Target, a DUF4258 domain-containing protein from a Candidatus Woesearchaeota archaeon (possibly a single domain of it): MKFSNIIIEDKIKEKILTKHRVEAEEIKRVLLSNPLVLRAKYERYMAIGKDEIYLTIIFESKKDITSIITAYHSSEAQIKLYKKKKF

Starting binder, a 125-residue nanobody: QVQLVESGGGSVQAGGSLRLSCAASGRTDSIYFVAWFRQAPGKERENVAVIRLSRGRTYYAESVKGRFTISRDNAKNTVYLQMNSLKPEDTAVYYCAATGPGARDFDDPNSYAYWGQGTQVTVSS

Co-folded model of the target and the binder:
């Protein structure tokens, strides 16, 4: 999946940083790293990828706009899924 | 699996400094984050600082920013908390905690799989 026009609202940026200890720059790097993308229900997607460590990013994608909902450090199960599907 | 041992606690007058140490042993390659928590009498355990071990990115509670510094020595498997400009309200038992992948809410003690026994810090006025 190609990612363009990545939008992270300031309120979401602050929550993700203060609660999940994830930076906006890390989110962007993971999305540009050819992550594993899974479709959730409705317009929601999950990306799993590695920058320095593994991140899981929840986003919506509409009309070439990627809107970040949340991001956090990937669970062991999500890391295993990434490795199984990408390697 | 992972054992954490704190040291460096003690008594100090307000304005003083202490350095806490958290030595990790066992499967230390399984931990990604180390945090310091503290618990004052009658209060809930609260996050003070967090460090990401891989590149040393640090995070602090607002009440300690500019006074406390979390750091690491990966060769010694040890994390430090340098506490400067100490105040009586910093009096608490300080705990080292660690977690591997999948931690989501770093302020929540339940996000951390491993805990030390705690070290007392007492700041007198």
């Amino acid at each position: 999946m190609k990612f363009s026009n990545i939008i992270i609202e300031d309120k979401i940026k602050e929550k993700i940083l203060t609660k999940h200890r994830v930076e906006a720059e890390e989110i962007k790097r993971v999305l540009l790293s050819n992550p594993l993308v899974l479709r959730a229900k409705y317009e929601r997607y999950m990306a799993i990828g590695k920058d320095e460590i593994y991140l899981t990013i929840i986003f919506e994608s509409k009309k070439d706009i990627t809107s970040i909902i949340t991001a956090y450090h990937s669970s062991e199960a999500q890391i295993k899924l990434y490795k199984k599907k990408k390697f | 699996q992972v054992q954490l041992v704190e040291s460096g606690g003690g008594s100090v007058q307000a304005g003083g400094s202490l350095r806490l140490s958290c030595a990790a042993s066992g499967r230390t390659d399984s931990i990604y984050f180390v945090a310091w928590f503290r618990q004052a009498p009658g209060k809930e355990r609260e996050n003070v600082a967090v460090i990401r071990l891989s590149r040393g990115r640090t995070y602090y509670a607002e009440s300690v920013k500019g006074r406390f510094t979390i750091s690491r020595d990966n060769a010694k498997n040890t994390v430090y908390l340098q506490m400067n400009s100490l105040k009586p309200e910093d009096t608490a038992v300080y705990y080292c905690a660690a977690t591997g992948p999948g931690a989501r809410d770093f302020d929540d003690p339940n996000s951390y799989a491993y805990w030390g026994q705690g070290t007392q810090v007492t700041v007198s006025s």

The site combined a largely basic stretch of the target (Lys19, His20, Arg21), an acidic group (Glu23, Glu26, Glu52) and a packing surface (Ile53, Tyr72, His73). The binder's CDR3 ran along the basic stretch, CDR2 faced the acidic group, and Phe33 of CDR1 rested on the packing surface. Numbering is sequential along each chain, without an antibody scheme. All structures and binding outcomes here were predicted by a model rather than measured.

## Variant 1: R57Y and R104L

Binder Arg57 formed a salt bridge with target Glu23, while Arg104 lay against target Tyr72 and hydrogen-bonded to His20 through its backbone. According to the structural model, R57Y with R104L decreased binding. The variant could not be placed reliably, and neither mutation could be blamed alone. The starting sequence remained the working design.

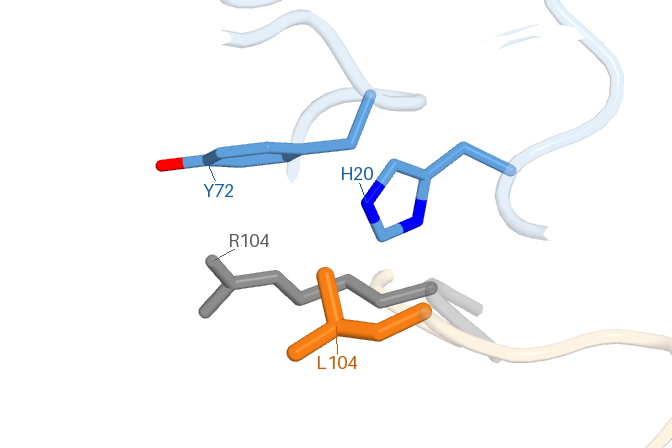
R104L beside target His20 and Tyr72, with the old side chain gray, the new one orange and target residues blue. These views use one predicted model apiece and draw its polar contacts as dashes; the text follows the consensus of the predictions, so the two can differ.

## Variant 2: R55E

In CDR2, Arg55 formed a salt bridge with target Glu52. Following R55E, predicted binding was greatly enhanced, and the mutation was kept.

Glu55 still touched Glu52 and sat near target Glu26, an apparently unfavorable arrangement. However, binder Arg57 gained a salt bridge to Glu26, and binder Arg52 exchanged its bridge to Glu52 for a hydrogen bond to target His73. Removing one of three clustered arginines may have let the others settle better.

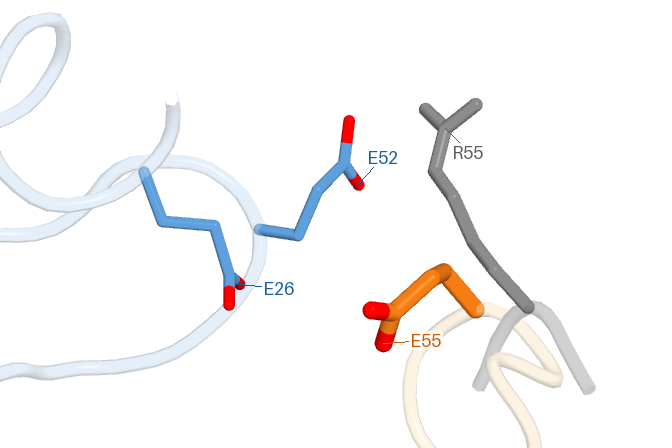
R55E with target Glu26 and Glu52.

## Variant 3: S54Y and E55N

Binder Ser54 only grazed target Glu52 and Ile53, and Glu55 rested on Glu52. For this binder, S54Y with E55N severely hindered predicted binding and was discarded.

Tyr54 hydrogen-bonded to target Glu26 and covered Glu52 and Ile53, while Asn55 made little contact. Binder Phe33 and Arg52 both lost Ile53, and framework Asn47 lost its hydrogen bond to target Arg21. The new contacts may have displaced more useful ones.

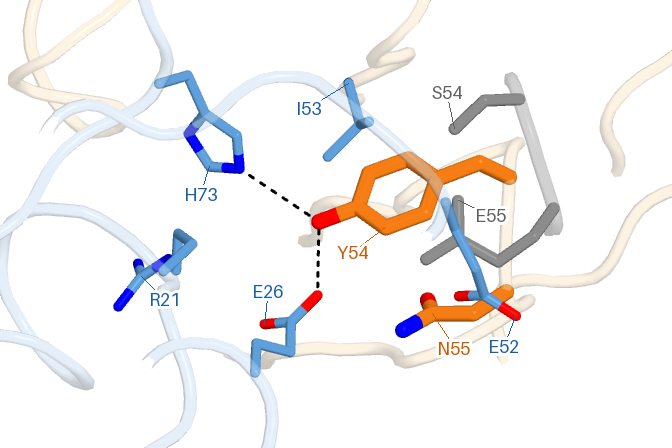
S54Y and E55N with target Arg21, Glu26, Glu52, Ile53 and His73.

## Variant 4: I31L

Ile31 of CDR1 had no persistent target contact. Applied to this binder, I31L was predicted to be roughly neutral for binding and was not retained. Leu31 likewise made no lasting contact, which probably explains the indifference.

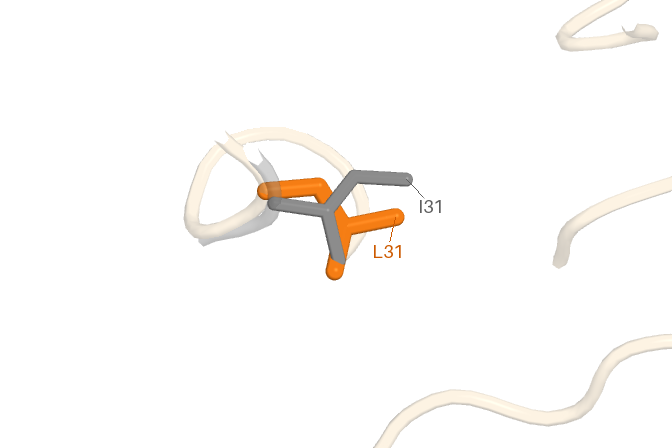
I31L, with no target residue near enough to show.

## Variant 5: R52E

Binder Arg52 bridged to target Glu26, leaned on Ile53 and hydrogen-bonded to His73. According to the model, R52E sharply decreased binding, so arginine stayed. No dependable pose emerged, but a shorter, negative side chain would plausibly forfeit these interactions and repel Glu26.

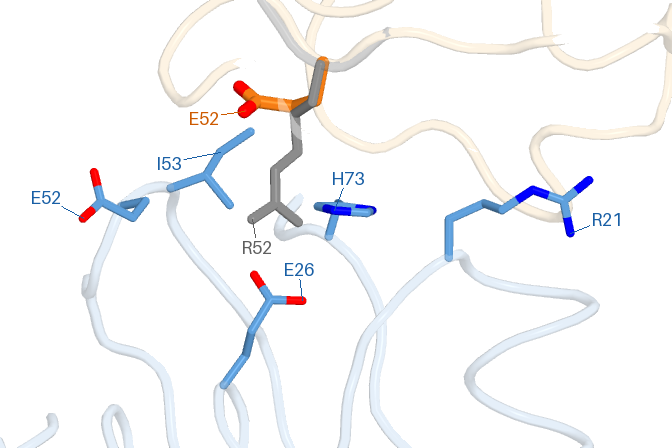
R52E laid onto the earlier pose, with target Arg21, Glu26, Glu52, Ile53 and His73.

## Variant 6: F33L and R104V

Binder Phe33 contacted target Ile53 and His73, and Arg104 contacted target His20 and Tyr72. Following F33L and R104V, predicted binding was greatly reduced, and both were dropped. The binder's placement was uncertain. Smaller side chains may have left either patch poorly covered.

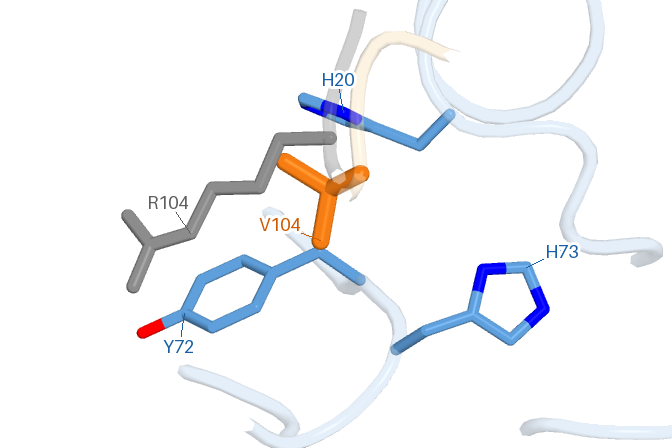
R104V laid onto the earlier pose, with target His20, Tyr72 and His73.

## Variant 7: R57T

Binder Arg57 now bridged to target Glu23 and Glu26, although it lay near target Arg29. R57T strongly hindered modelled binding and was rejected. The model found no convincing arrangement. Threonine, short and uncharged, presumably could not replace the salt bridges.

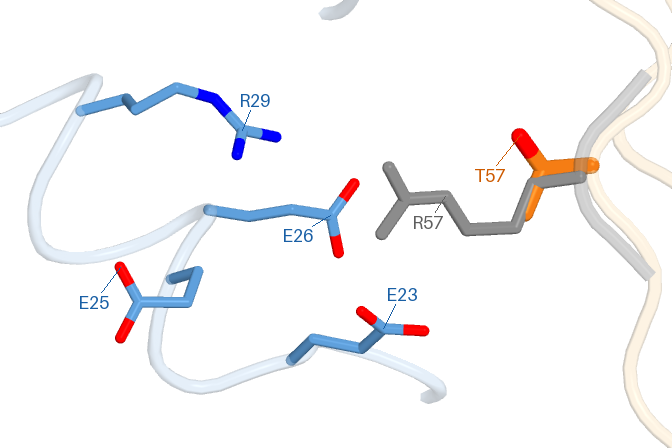
R57T with target Glu23, Glu25, Glu26 and Arg29.

## Variant 8: A103V and D107N

In CDR3, Ala103 brushed target His73, and Asp107 formed a salt bridge with target Arg21. Together, A103V and D107N were predicted to benefit binding, and both entered the working design.

Val103 remained marginal to the interface, whereas Asn107 hydrogen-bonded to Arg21 and to the backbone of target Thr18. An amide can donate a hydrogen bond where a carboxylate cannot, which offers a possible reason, but neither mutation was tested alone.

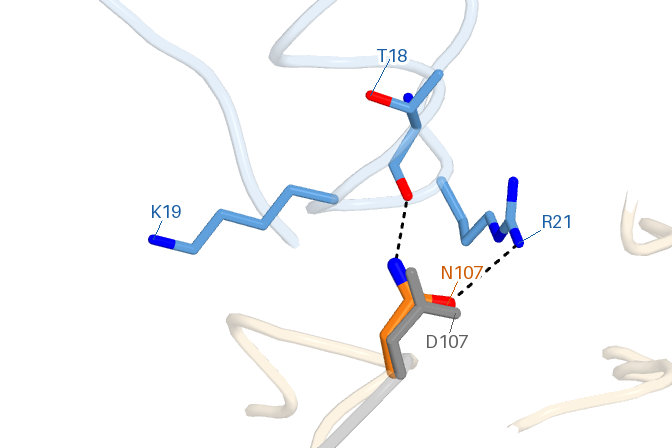
D107N with target Thr18, Lys19 and Arg21.

## Variant 9: F33G and D105S

Binder Phe33 covered target Ile53 and His73, and Asp105 lay against target Lys19. Following G at 33 and S at 105 together (F33G, D105S), computed binding fell steeply, and neither was kept. The pose was unresolved. Losing the aromatic ring, the negative charge beside Lys19, or both could have been responsible.

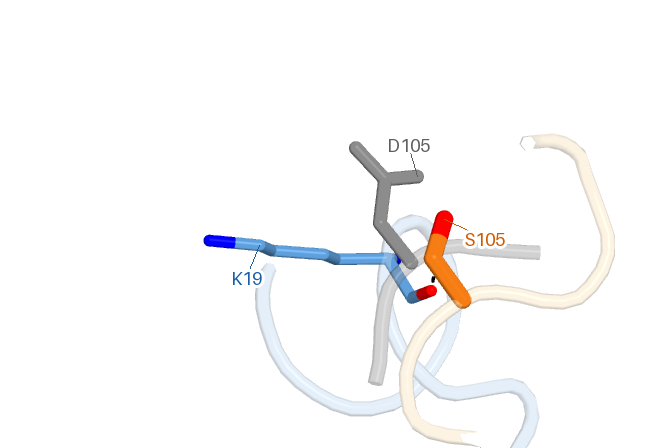
D105S with target Lys19.

## Variant 10: Y32K

Tyr32 of CDR1 made only glancing contact with target Ile53. For this binder, Y32K hindered predicted binding, so tyrosine stayed. Lys32 had no stable target contact, and so small a difference does not readily explain the loss.

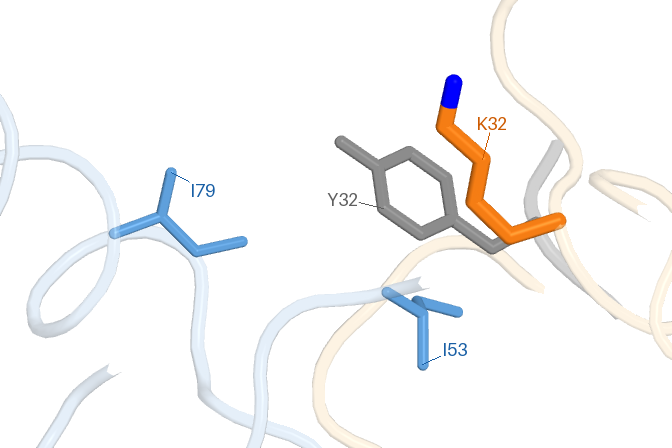
Y32K with target Ile53 and Ile79.

## Variant 11: N107F

Binder Asn107 hydrogen-bonded to target Arg21 and the Thr18 backbone. N107F was predicted to be detrimental to binding and was set aside. Phe107 rested on Thr18 but made neither hydrogen bond, suggesting that nonpolar contact was a poor substitute here.

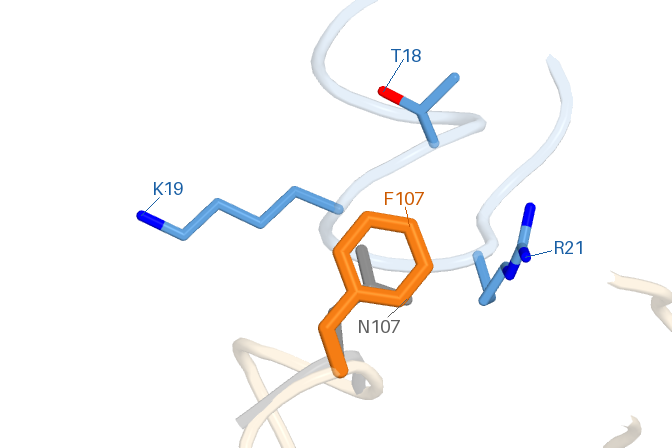
N107F with target Thr18, Lys19 and Arg21.

## Variant 12: G102A and F106Y

Binder Gly102 and Phe106 made backbone-to-backbone hydrogen bonds with target Ser74 and Lys19, respectively, and the Phe106 ring sat against target His20, Arg21 and His73. According to the model, G102A with F106Y greatly decreased binding, and the working design stood. No trustworthy pose was obtained, though either added group might have crowded a close fit.

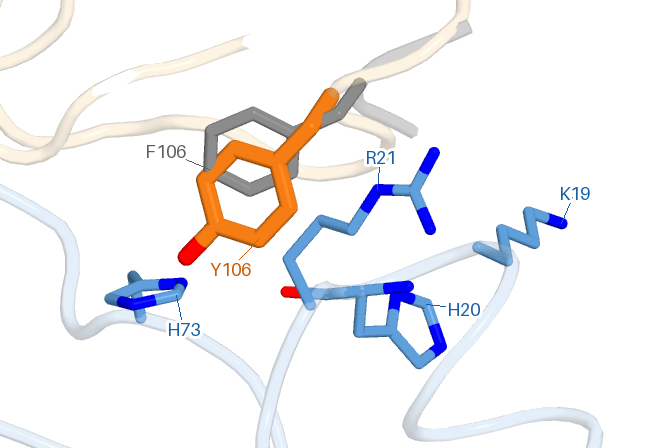
F106Y laid onto the earlier pose, with target Lys19, His20, Arg21 and His73.

## Variant 13: F106Y

Binder Phe106, in contact with target Lys19, His20, Arg21 and His73, was now mutated alone. Following F106Y, predicted binding was greatly reduced, so phenylalanine stayed.

Tyr106 preserved those contacts and added a hydrogen bond to His73, so the contacts do not explain the result. Burying a hydroxyl may have cost more than the bond repaid. This mutation could account for the previous variant's loss, leaving the effect of G102A unknown.

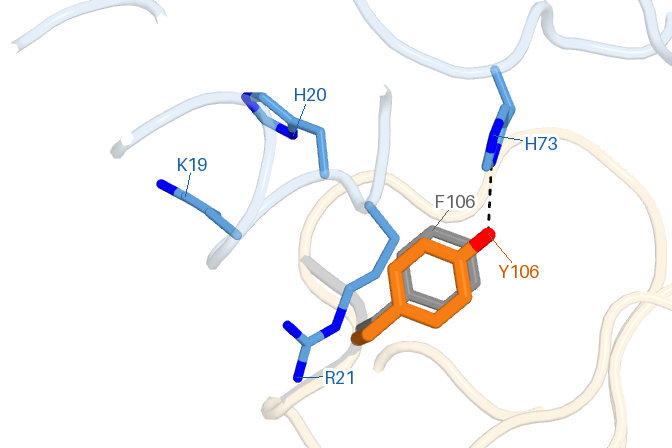
F106Y with target Lys19, His20, Arg21 and His73.

## Variant 14: R57K

In the working design, Arg57 bridged to target Glu23, Glu25, Glu26 and Glu52, close to target Arg29. Applied to this binder, R57K was predicted to be beneficial for binding and was adopted.

Lys57 lay against Glu23 and bridged to it alone. The like-charge approach to Arg29 disappeared, as did one between binder Glu55 and target Glu52. Lysine may have supplied the positive charge that threonine and tyrosine lacked, with less repulsion than arginine.

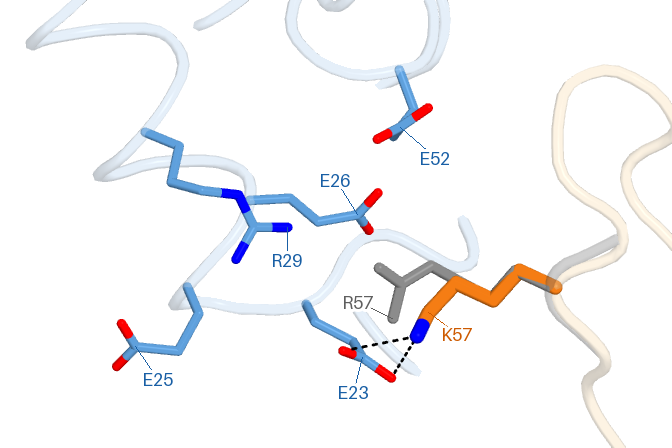
R57K with target Glu23, Glu25, Glu26, Arg29 and Glu52.

## Variant 15: V34A and T58A

Neither Val34 in CDR1 nor Thr58 in CDR2 consistently touched the target. According to the model, V34A with T58A left binding essentially unaffected, and the pair was not carried forward. Both alanines also stayed outside the interface, the likely reason.

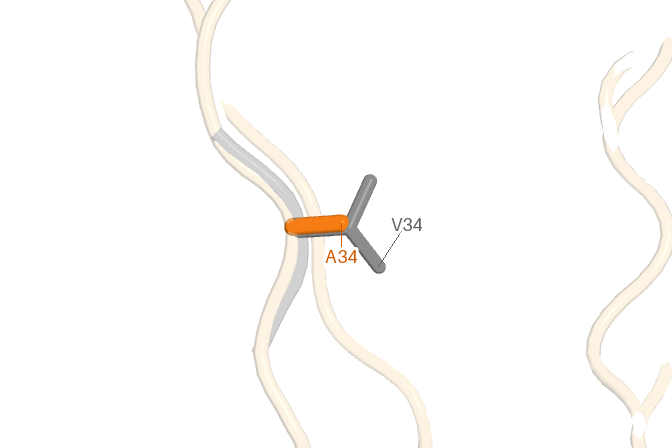
V34A, with no target residue near enough to show.

## Variant 16: E55R and N107D

E55R and N107D restored two starting residues. Binder Glu55 had touched target Glu52 near Glu26, and Asn107 had bonded to the target's Thr18 backbone. Following the reversions, predicted binding was reduced, and they were discarded.

Arg55 contacted Glu52 and hydrogen-bonded to it through its backbone, while Asp107 and binder Arg52 regained salt bridges to target Arg21 and Glu52, respectively. The result agreed with variants 2 and 8, although these added contacts do not explain it.

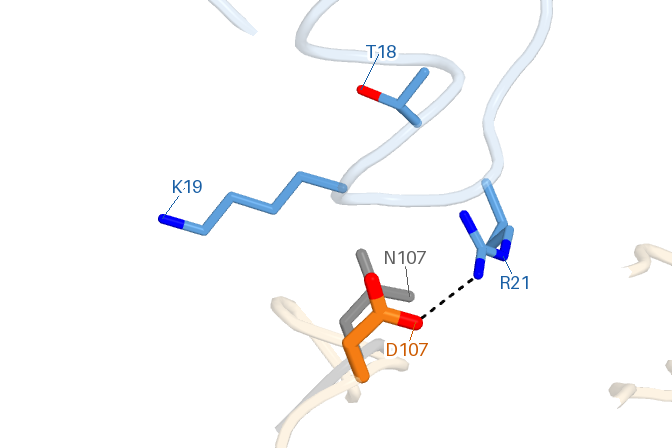
N107D with target Thr18, Lys19 and Arg21.

## What the predictions favor

The best design was variant 14, carrying R55E, R57K, A103V and D107N. It had a confidently modelled interface and was predicted to bind far better than the start.

Final sequence: QVQLVESGGGSVQAGGSLRLSCAASGRTDSIYFVAWFRQAPGKERENVAVIRLSEGKTYYAESVKGRFTISRDNAKNTVYLQMNSLKPEDTAVYYCAATGPGVRDFNDPNSYAYWGQGTQVTVSS

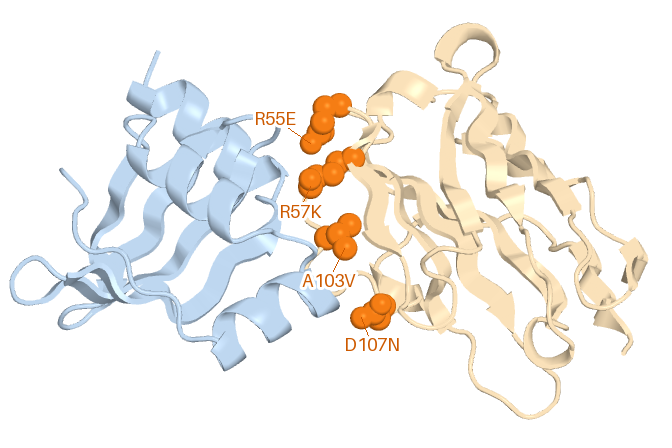
The final complex, with the target pale blue, the binder pale orange and side chains that differ from the start as orange spheres.

In CDR2, the predictions favor Arg52 against target Glu26, Ile53 and His73, and a positive residue at 57, preferably lysine, beside target Glu23. At 55 they prefer glutamate to arginine despite the acidic surroundings.

In CDR3, they favor phenylalanine at 106 against target His20, Arg21 and His73, and probably a neutral amide at 107 for the target's Thr18 backbone. Binder Phe33, Gly102, Arg104 and Asp105 seem worth preserving, though they were changed only in paired mutations. Binder Tyr59 and Pro101 also lined the interface but went untested.

The predictions argue against an acid at 52, a short neutral residue at 57, a hydroxyl on the ring at 106, phenylalanine at 107, lysine at 32 and possibly bulk at 54. They also discourage simply accumulating salt bridges and hydrogen bonds, since several variants that added them were predicted to bind less well.